A lone phenylalanine, the only one in the chain, sat at the end of a helix in the DUF1492 domain-containing protein from Peptacetobacter. Around it lay a largely helical surface that mixed nonpolar side chains with lysines and acidic residues. This protein, or possibly one domain of it, was the target for a nanobody. All structures and outcomes described here were computed rather than measured, with the effect of each mutation inferred from how favorable the modelled interface appeared.

Target sequence: MATLITRLKDKDCIKVTEEILKEYKYIKLGLKTLREQLELIDEDIISLPAVGCSERVQMSPSGSPTEDSALEIIEQKKMIEKKIEENEALIKAVDRGLNNLDLIHRQVIEYTMIDKQSWVYICDKLKYSETQLREKKKEAIKSLSYALFGYDISDEDDLLKRI

Starting nanobody sequence: QVQLQESGGGLVQPGGSLRLSCAASGSISDYNAIGWYRQAPGKQREQVATIYFGIIRYYADSVKGRFTISRDNAKNTVYLQMNSLKPEDTAVYYCNAAIFGPGGRPKESWGQGTQVTVSS

Co-folded model of the target and the binder:
């Protein structure tokens, strides 16, 4: 039986890594928005009568329309918290990968994938040929793919032998 | 390890639509890759669509613009909306959930598959 790992060879992991890098800026911006939404929801929960409160005098009996509204808001909060967790985990994995690159490899990724600058600009800025920088980009993406997918080269060789 | 069960397959005319469902017996948010594969008779199993890290939706070139993957964490279910179906989409469709990344062993679960047949 073919496994997901068999189908996610270097080429497929690289392709997904490129998609993640293209979305990186947007994911970070979206995370900020999600945190702001969560903050507003927490304010709404605090203003609700009797939901999970300590000894406030105005606790409502269960089964009221106020209780149904509180349950909906709490469910919404849980959904946003899950999205924040997922975004944070992905951003942290990308950041660890970027921080493990040497300066030139990191700069190539930041310019080409995150800031989306032209090759003419990048070559002039970094004082390398386009051929040199394309190779460094390829190497950097492979390293970042490891940070996201966790393949050891020896583990990948092992999995290929199982096929 | 999560158990996966597909539903929603069937016979449909070209140009038609189907929505596949994959119900999981456990939290699918613990898996950083969940999606759909398909296998036509005499062909290798191929990736159709995957949600990576809960955020990045990947589609095979052959289905881009026609298929949409989504998930509902509350129902612990992943969906594949298949529109503008073609005879080439005829296959058994499998749900897959996988864990990848540093510090973990690769882990993968497959559903039993659901048949999709596109025929006049």
């Amino acid at each position: 039986m073919a496994t997901l790992i068999t189908r996610l060879k270097d080429k497929d992991c690289i392709k997904v890594t490129e998609e993640i890098l293209k979305e990186y800026k947007y994911i970070k911006l979206g995370l900020k928005t999600l945190r702001e939404q969560l903050e507003l929801i927490d304010e709404d929960i605090i203003s609700l009568p009797a939901v999970g409160c300590s000894e406030r005098v105005q606790m409502s009996p269960s089964g009221s329309p106020t209780e149904d509204s509180a349950l909906e808001i709490i469910e919404q909060k849980k959904m946003i918290e899950k999205k924040i967790e997922e975004n944070e985990a992905l951003i942290k994995a990308v950041d660890r990968g970027l921080n493990n690159l040497d300066l030139i490899h990191r700069q190539v990724i930041e310019y080409t994938m995150i800031d989306k600058q032209s090759w003419v600009y990048i070559c002039d800025k970094l004082k390398y040929s386009e051929t040199q920088l394309r190779e460094k980009k390829k190497e950097a993406i492979k390293s970042l793919s490891y940070a996201l997918f966790g393949y050891d080269i020896s583990d990948e060789d092992d999995l290929l032998k199982r096929i | 390890q999560v158990q996966l069960q597909e539903s929603g397959g069937g016979l449909v005319q070209p140009g038609g639509s189907l929505r596949l469902s994959c119900a999981a017996s456990g939290s699918i948010s613990d898996y950083n890759a969940i999606g759909w594969y398909r296998q036509a008779p005499g062909k290798q199993r191929e990736q159709v669509a995957t949600i990576y890290f809960g955020i990045i939706r990947y589609y095979a070139d052959s289905v881009k613009g026609r298929f949409t993957i989504s998930r509902d964490n509350a129902k612990n279910t992943v969906y594949l909306q298949m529109n503008s179906l073609k005879p080439e989409d005829t296959a058994v469709y499998y749900c897959n959930a996988a864990i990848f990344g540093p510090g973990g062993r690769p882990k993968e679960s497959w559903g039993q598959g659901t048949q999709v047949t596109v025929s006049s």

Residues are numbered sequentially along each chain, not by an antibody scheme. All mutations were in the nanobody's binding loops CDR2 and CDR3, and each trial was built on, and compared with, the best design so far. The starting nanobody could not be placed on the target with confidence.

Trial 1 made the CDR2 mutation Tyr52→Leu, which was predicted to impair binding. Leucine kept a nonpolar side chain but gave up the aromatic ring and its hydroxyl. Neither version had a reliable position on the target, so no particular contact could be blamed, and Tyr52 stayed.

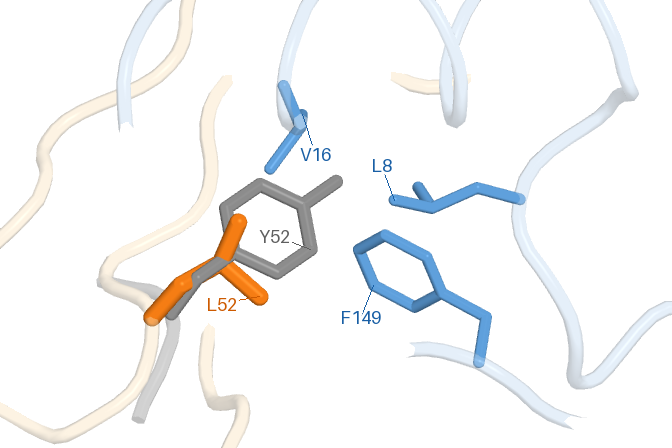
Tyr52→Leu with target Leu8, Val16 and Phe149, showing the old side chain in gray, the new one in orange and the target's residues in blue. In every panel, a dashed line is a polar contact in that particular model; the text follows the consensus of the predictions, so the two can differ.

Trial 2 combined Gly54→Glu/Phe100→Val, and predicted binding was weaker. The pair added a negative charge to CDR2 and replaced a ring in CDR3 with a small branched group. The binding mode remained uncertain, and the effects of the two mutations could not be separated.

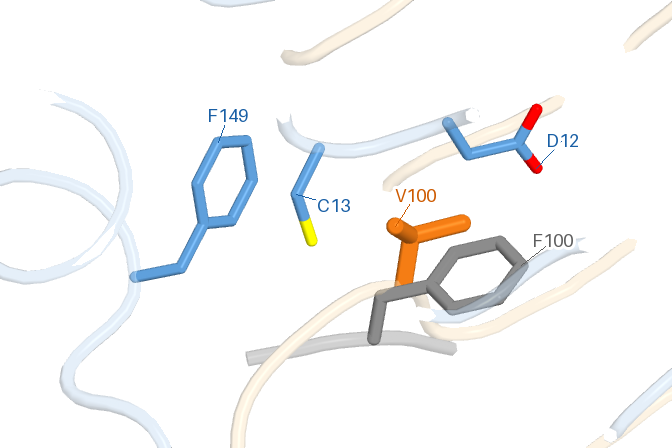
Phe100→Val with target Asp12, Cys13 and Phe149, the old binder overlaid on the new pose.

In trial 3, Phe100→Pro was disfavored by the calculation. Proline removes the aromatic surface, restricts the backbone and lacks an amide hydrogen to donate. Any of these might have mattered, but there was no dependable model of the complex to distinguish among them.

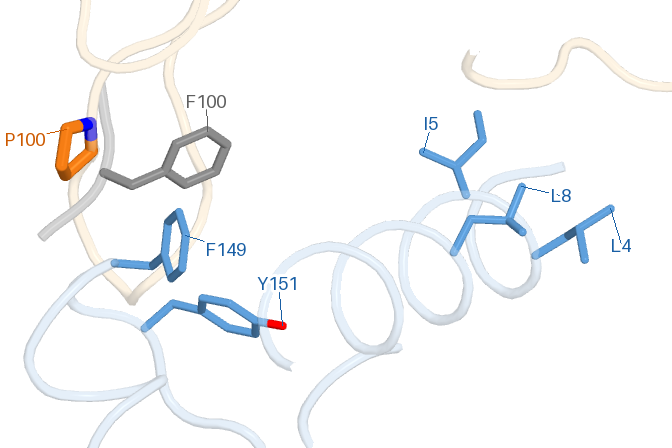
Phe100→Pro with target residues including Leu8, Phe149 and Tyr151.

With Gly54→Asp in trial 4, predicted affinity fell. This placed a short acidic side chain in CDR2 while leaving CDR3 alone. The nanobody still found no settled orientation, so contacts offered no explanation.

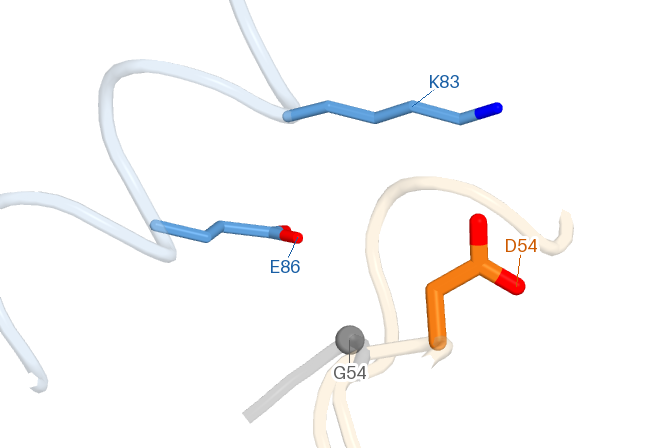
Gly54→Asp with target Lys83 and Glu86.

Trial 5 introduced Gly54→Thr and was predicted to weaken binding, again without a trustworthy placement. Because threonine is neutral, charge alone could not account for the results at this position. Glycine can adopt backbone angles that are difficult for other residues, and the CDR2 turn may have needed that freedom.

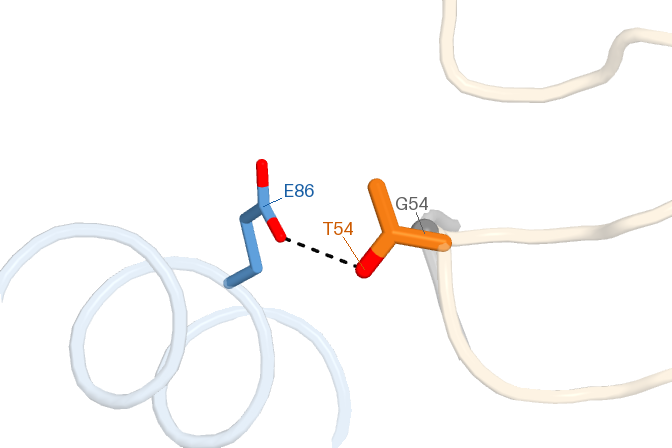
Gly54→Thr with target Glu86.

Trial 6 changed the neighboring residue, Ile55→Val, and predicted binding was stronger. The nanobody now took up a defined position, with Val55 resting against target Ile27, Glu86, Asn87 and Leu90. Valine is branched and nonpolar like isoleucine but one carbon smaller. It plausibly fitted more easily between these helical residues, although the earlier model was too uncertain to reveal a clash. The Val55 variant became the best design so far.

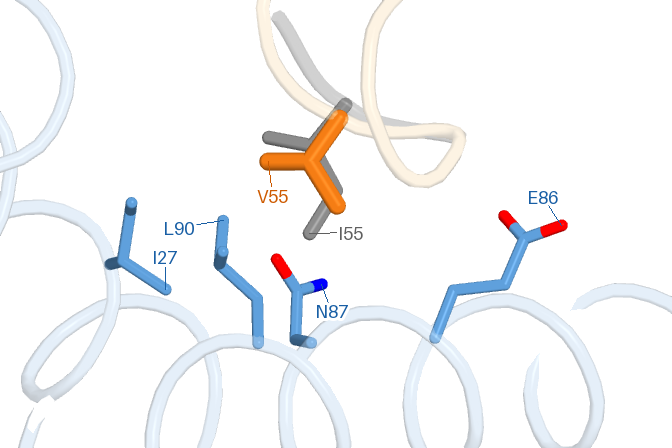
Ile55→Val with target Ile27, Glu86, Asn87 and Leu90.

In trial 7, the CDR3 pair Gly101→Arg/Pro102→Val was predicted to improve binding. Gly101 had made a backbone hydrogen bond with target Phe149. Arg101 also bonded to that residue's backbone and lay against target Tyr151 and Asp152. Pro102 had contacted only Asp152, whereas Val102 reached target Cys13, Ser145 and Tyr146 and made backbone-to-backbone hydrogen bonds with Gly150 and Asp152.

The nanobody shifted, and the backbone of its Gly103 gained a hydrogen bond to target Asp10. In exchange, its Tyr52 left target Phe149 and its Tyr58 lost a hydrogen bond to target Lys15. Replacing proline frees a backbone amide, which may have helped CDR3 pair with the target's loop. Neither mutation was tested alone, so the credit belonged to the pair, and both were carried forward.

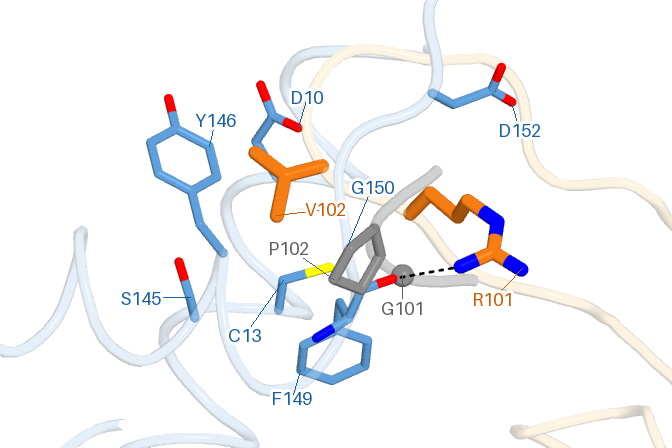
Gly101→Arg/Pro102→Val with target residues including Cys13, Tyr146, Phe149, Gly150 and Asp152, the old binder overlaid on the new pose.

Trial 8 tested Gly104→Ser, which lowered predicted affinity. Gly104 had only brushed target Asp152 and Asp155, and the serine made a similarly faint contact with Phe149. The nanobody as a whole moved, however. Its Gln47 and Tyr58 gained hydrogen bonds to target Lys15, and its Phe100 met target Val16. Meanwhile its Phe53 came away from target Leu148 and Phe149, and its Val55 from target Ile27. The new contacts apparently did not repay the lost nonpolar ones. Gly104 was kept, its value probably lying in the loop shape it allowed.

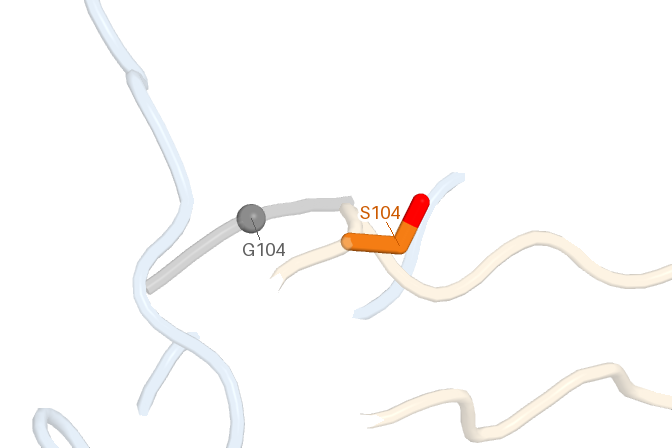
Gly104→Ser, the old binder overlaid on the new pose, with no target residue near enough to be drawn.

Trial 9 made the CDR2 mutation Tyr58→Met, and predicted affinity rose sharply. The tyrosine had leaned on target Lys15 alone, while methionine lay along Lys15, Val16 and Glu19. Lysine and glutamate are charged at their tips, but their hydrocarbon stems can form a nonpolar surface together with a neighboring valine. A flexible methionine probably followed this surface better than a rigid ring could. Met58 joined the best design so far.

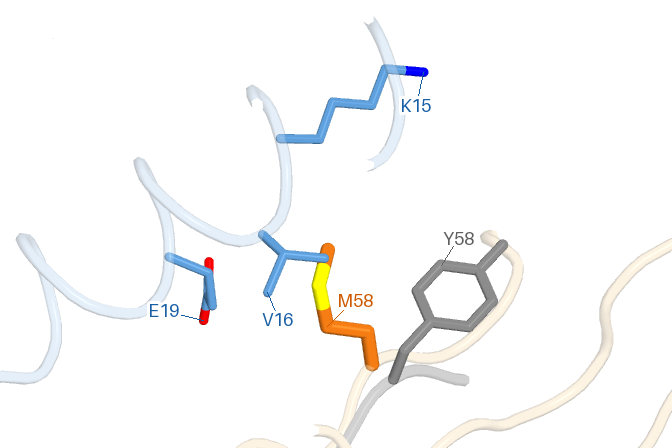
Tyr58→Met with target Lys15, Val16 and Glu19.

The charge reversal Arg105→Glu in trial 10 left predicted binding about the same. Arg105 in CDR3 had formed a salt bridge with target Asp155, and the glutamate formed one with target Lys9 instead. With both kinds of charge within reach, one ion pair seemed simply to replace another. Arg105 was retained.

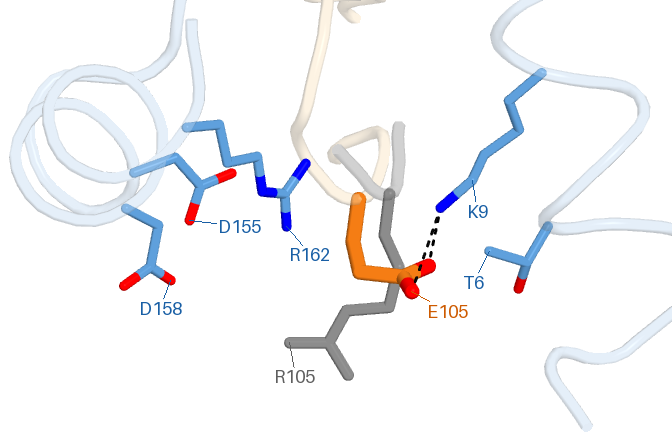
Arg105→Glu with target residues including Lys9 and Asp155.

In trial 11, Gly103→Asp made little difference to predicted affinity. The glycine's backbone hydrogen bond to target Asp10 gave way to glancing contacts with Thr6, Asp10 and Asp152. The nanobody's Val102 also lost its backbone bond to target Asp152. The contacts did not explain why these losses cost so little, and the mutation was not adopted.

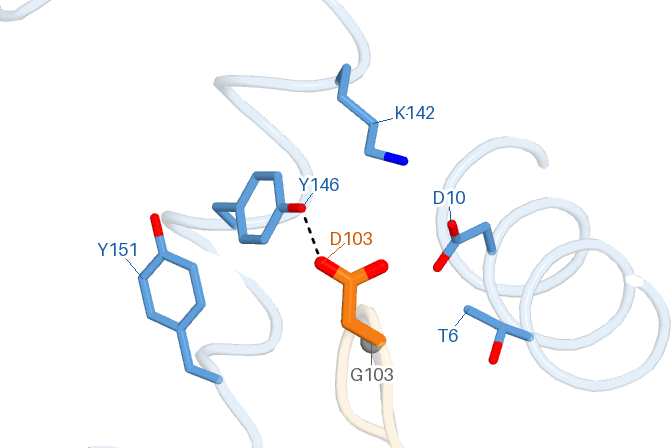
Gly103→Asp with target residues including Thr6, Asp10 and Tyr146.

Trial 12 made the CDR2 mutation Phe53→Asn, and the calculation disfavored it. The phenylalanine had nestled among target Ile20, Leu90, Leu148 and Phe149, a wholly nonpolar group. With asparagine the nanobody bound in a different modelled orientation, the new residue touching target Ala93 and hydrogen bonding to the backbone of Leu148. A small polar amide was presumably a poor substitute for a ring in this hydrophobic pocket, and Phe53 stayed.

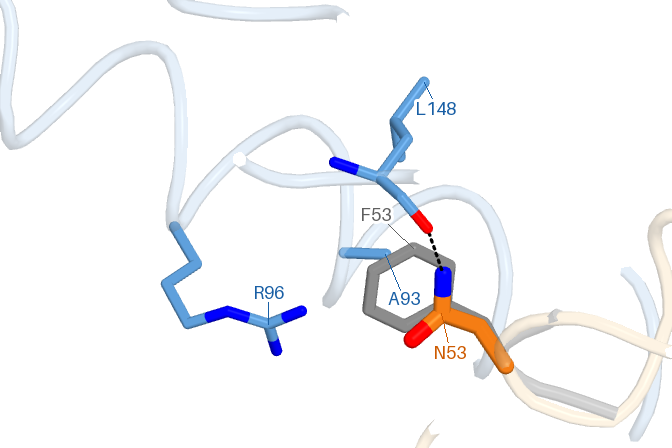
Phe53→Asn with target Ala93, Arg96 and Leu148, the old binder overlaid on the new pose.

With Arg105→Ile in trial 13, predicted binding was essentially unchanged. The salt bridge to target Asp155 disappeared, and isoleucine found no lasting partner. This refined the reading of trial 10, since the position evidently needed no ion pair at all. Exposed salt bridges often contribute little because water solvates the separated charges well. The best design so far kept its arginine.

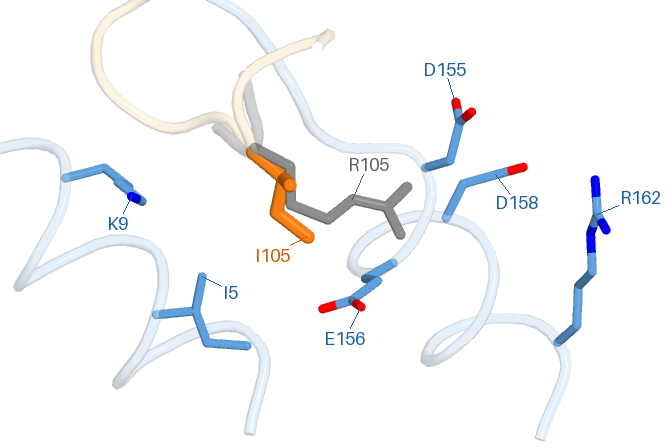
Arg105→Ile with target residues including Lys9, Asp155 and Asp158.

Trial 14 added a single hydroxyl through Phe53→Tyr, and predicted affinity fell steeply. Tyrosine kept contact with target Leu90 and Leu148 and hydrogen bonded to the Leu148 backbone, but it lost Ile20 and Phe149. The nanobody shifted so that its Tyr52 met target Phe149, while its Val55 left target Glu86 and Asn87 and its Arg101 left target Asp152.

The pocket seemed unable to take the longer, more polar ring without disturbing both loops. As with asparagine, a new hydrogen bond did not make up for a poorer nonpolar fit, and the mutation was discarded.

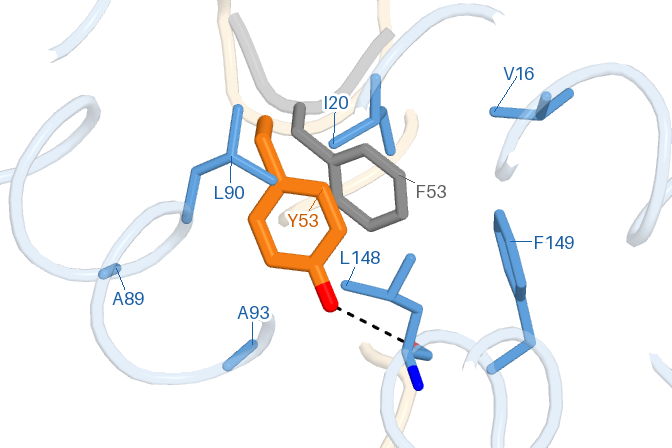
Phe53→Tyr with target residues including Ile20, Leu90, Leu148 and Phe149.

In trial 15, Tyr52→Glu/Gly104→Asn was predicted to impair binding severely. Tyr52 had rested on target Val16, whereas glutamate formed a salt bridge with target Lys11. Gly104 had grazed target Thr6, Lys9 and Asp152, and asparagine grazed Phe149 instead. The nanobody moved, separating its Arg101 from target Asp152 and its Val102 from target Cys13 and Tyr146. Earlier single mutations at both positions had been disfavored, so either change could have contributed. Neither was kept.

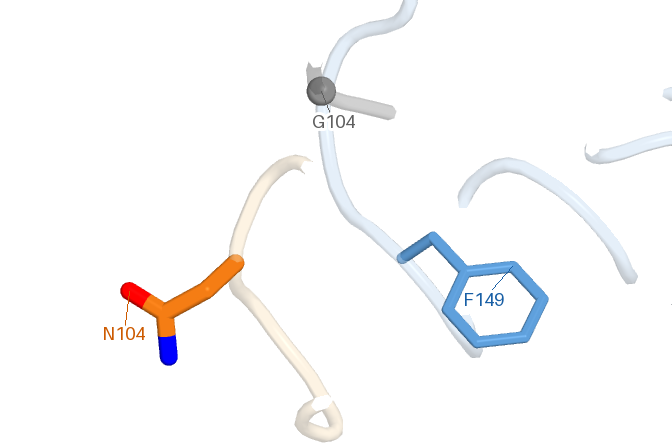
Gly104→Asn with target Phe149, the old binder overlaid on the new pose.

Trial 16 paired Phe53→Gly/Pro106→Met, and predicted binding was much weaker. Glycine gave up the ring's contacts with target Ile20, Leu90, Leu148 and Phe149, retaining only a slight touch on Glu86. In CDR3, Pro106 had lain against target Lys9, and methionine lay against Asp152 instead. The nanobody's framework residue Asn73 gained a contact with target Lys82. Emptying the pocket was a likely cause, given the other results at position 53, but the share due to Met106 was unknown. Both mutations were dropped.

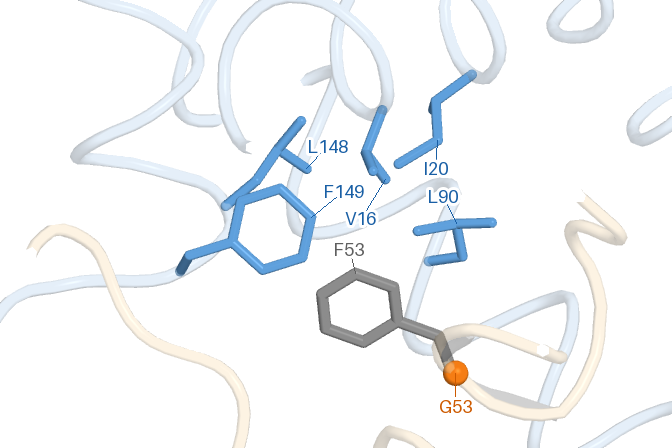
Phe53→Gly with target Val16, Ile20, Leu90, Leu148 and Phe149.

In trial 17, Arg101→Tyr/Gly104→Asp was disfavored by the calculation. Tyrosine contacted target Asp152, as arginine had in the best design so far. Asp104 replaced the glycine's light contacts by pressing against that same aspartate, bringing like charges together just as a nearby positive charge was removed. Repulsion may have contributed, but neutral serine had also been disfavored at position 104, so the loss of glycine was another candidate. The pair could not be disentangled and was not adopted.

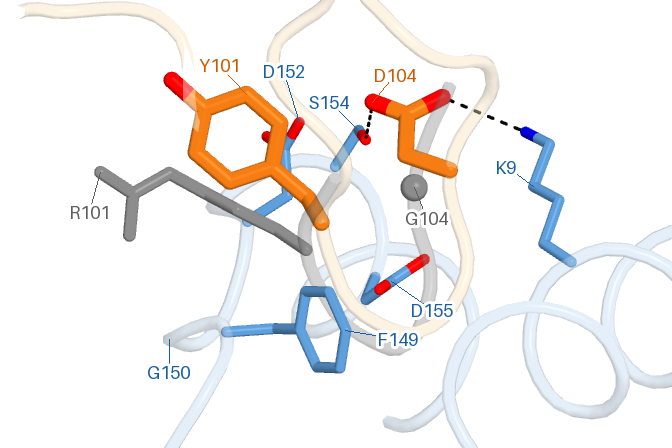
Arg101→Tyr/Gly104→Asp with target residues including Phe149, Gly150, Asp152 and Asp155.

The best design overall was the one from trial 9, carrying Ile55→Val/Tyr58→Met/Gly101→Arg/Pro102→Val. Its predicted binding was far stronger than that of the starting nanobody, and its interface was modelled with confidence.

Final nanobody sequence: QVQLQESGGGLVQPGGSLRLSCAASGSISDYNAIGWYRQAPGKQREQVATIYFGVIRMYADSVKGRFTISRDNAKNTVYLQMNSLKPEDTAVYYCNAAIFRVGGRPKESWGQGTQVTVSS

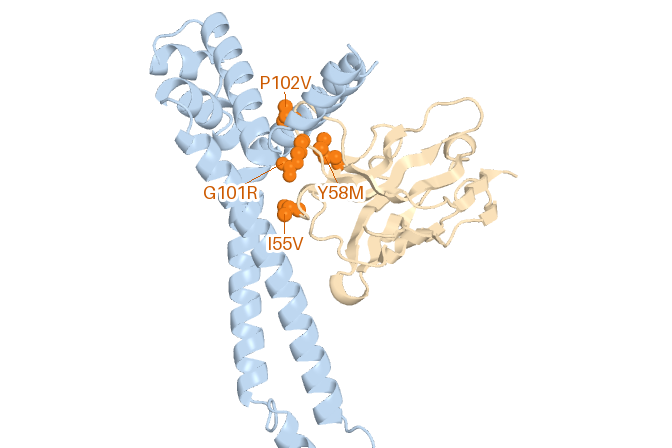
The whole final complex, with the target in pale blue, the nanobody in pale orange and the side chains that differ from the start as orange spheres.

Taken together, the predictions favored a binder that covered this target's nonpolar helical surface with closely fitting CDR2 side chains. Position 53 called for phenylalanine in the pocket of target Ile20, Leu90, Leu148 and Phe149. Position 55 suited a compact valine beside target Ile27 and Leu90, and position 58 a flexible methionine along target Lys15, Val16 and Glu19. The nanobody's Tyr52 on target Val16, its Ile56 against Glu19, Ile20 and Glu23, and its framework Arg71 paired with Glu86 completed this side, although the last two were never varied.

In CDR3, the predictions favored keeping Phe100 against target Phe149 and combining Arg101 with Val102. That pairing placed arginine beside target Asp152 and a small nonpolar side chain against Cys13, Ser145 and Tyr146, with backbone hydrogen bonds to Gly150 and Asp152. Nanobody position 105 was indifferent to charge, and position 103 tolerated aspartate. The calculations argued against shrinking Phe53 or making it more polar, against replacing the glycines at positions 54 and 104, and against trading a snug nonpolar fit for extra hydrogen bonds or salt bridges.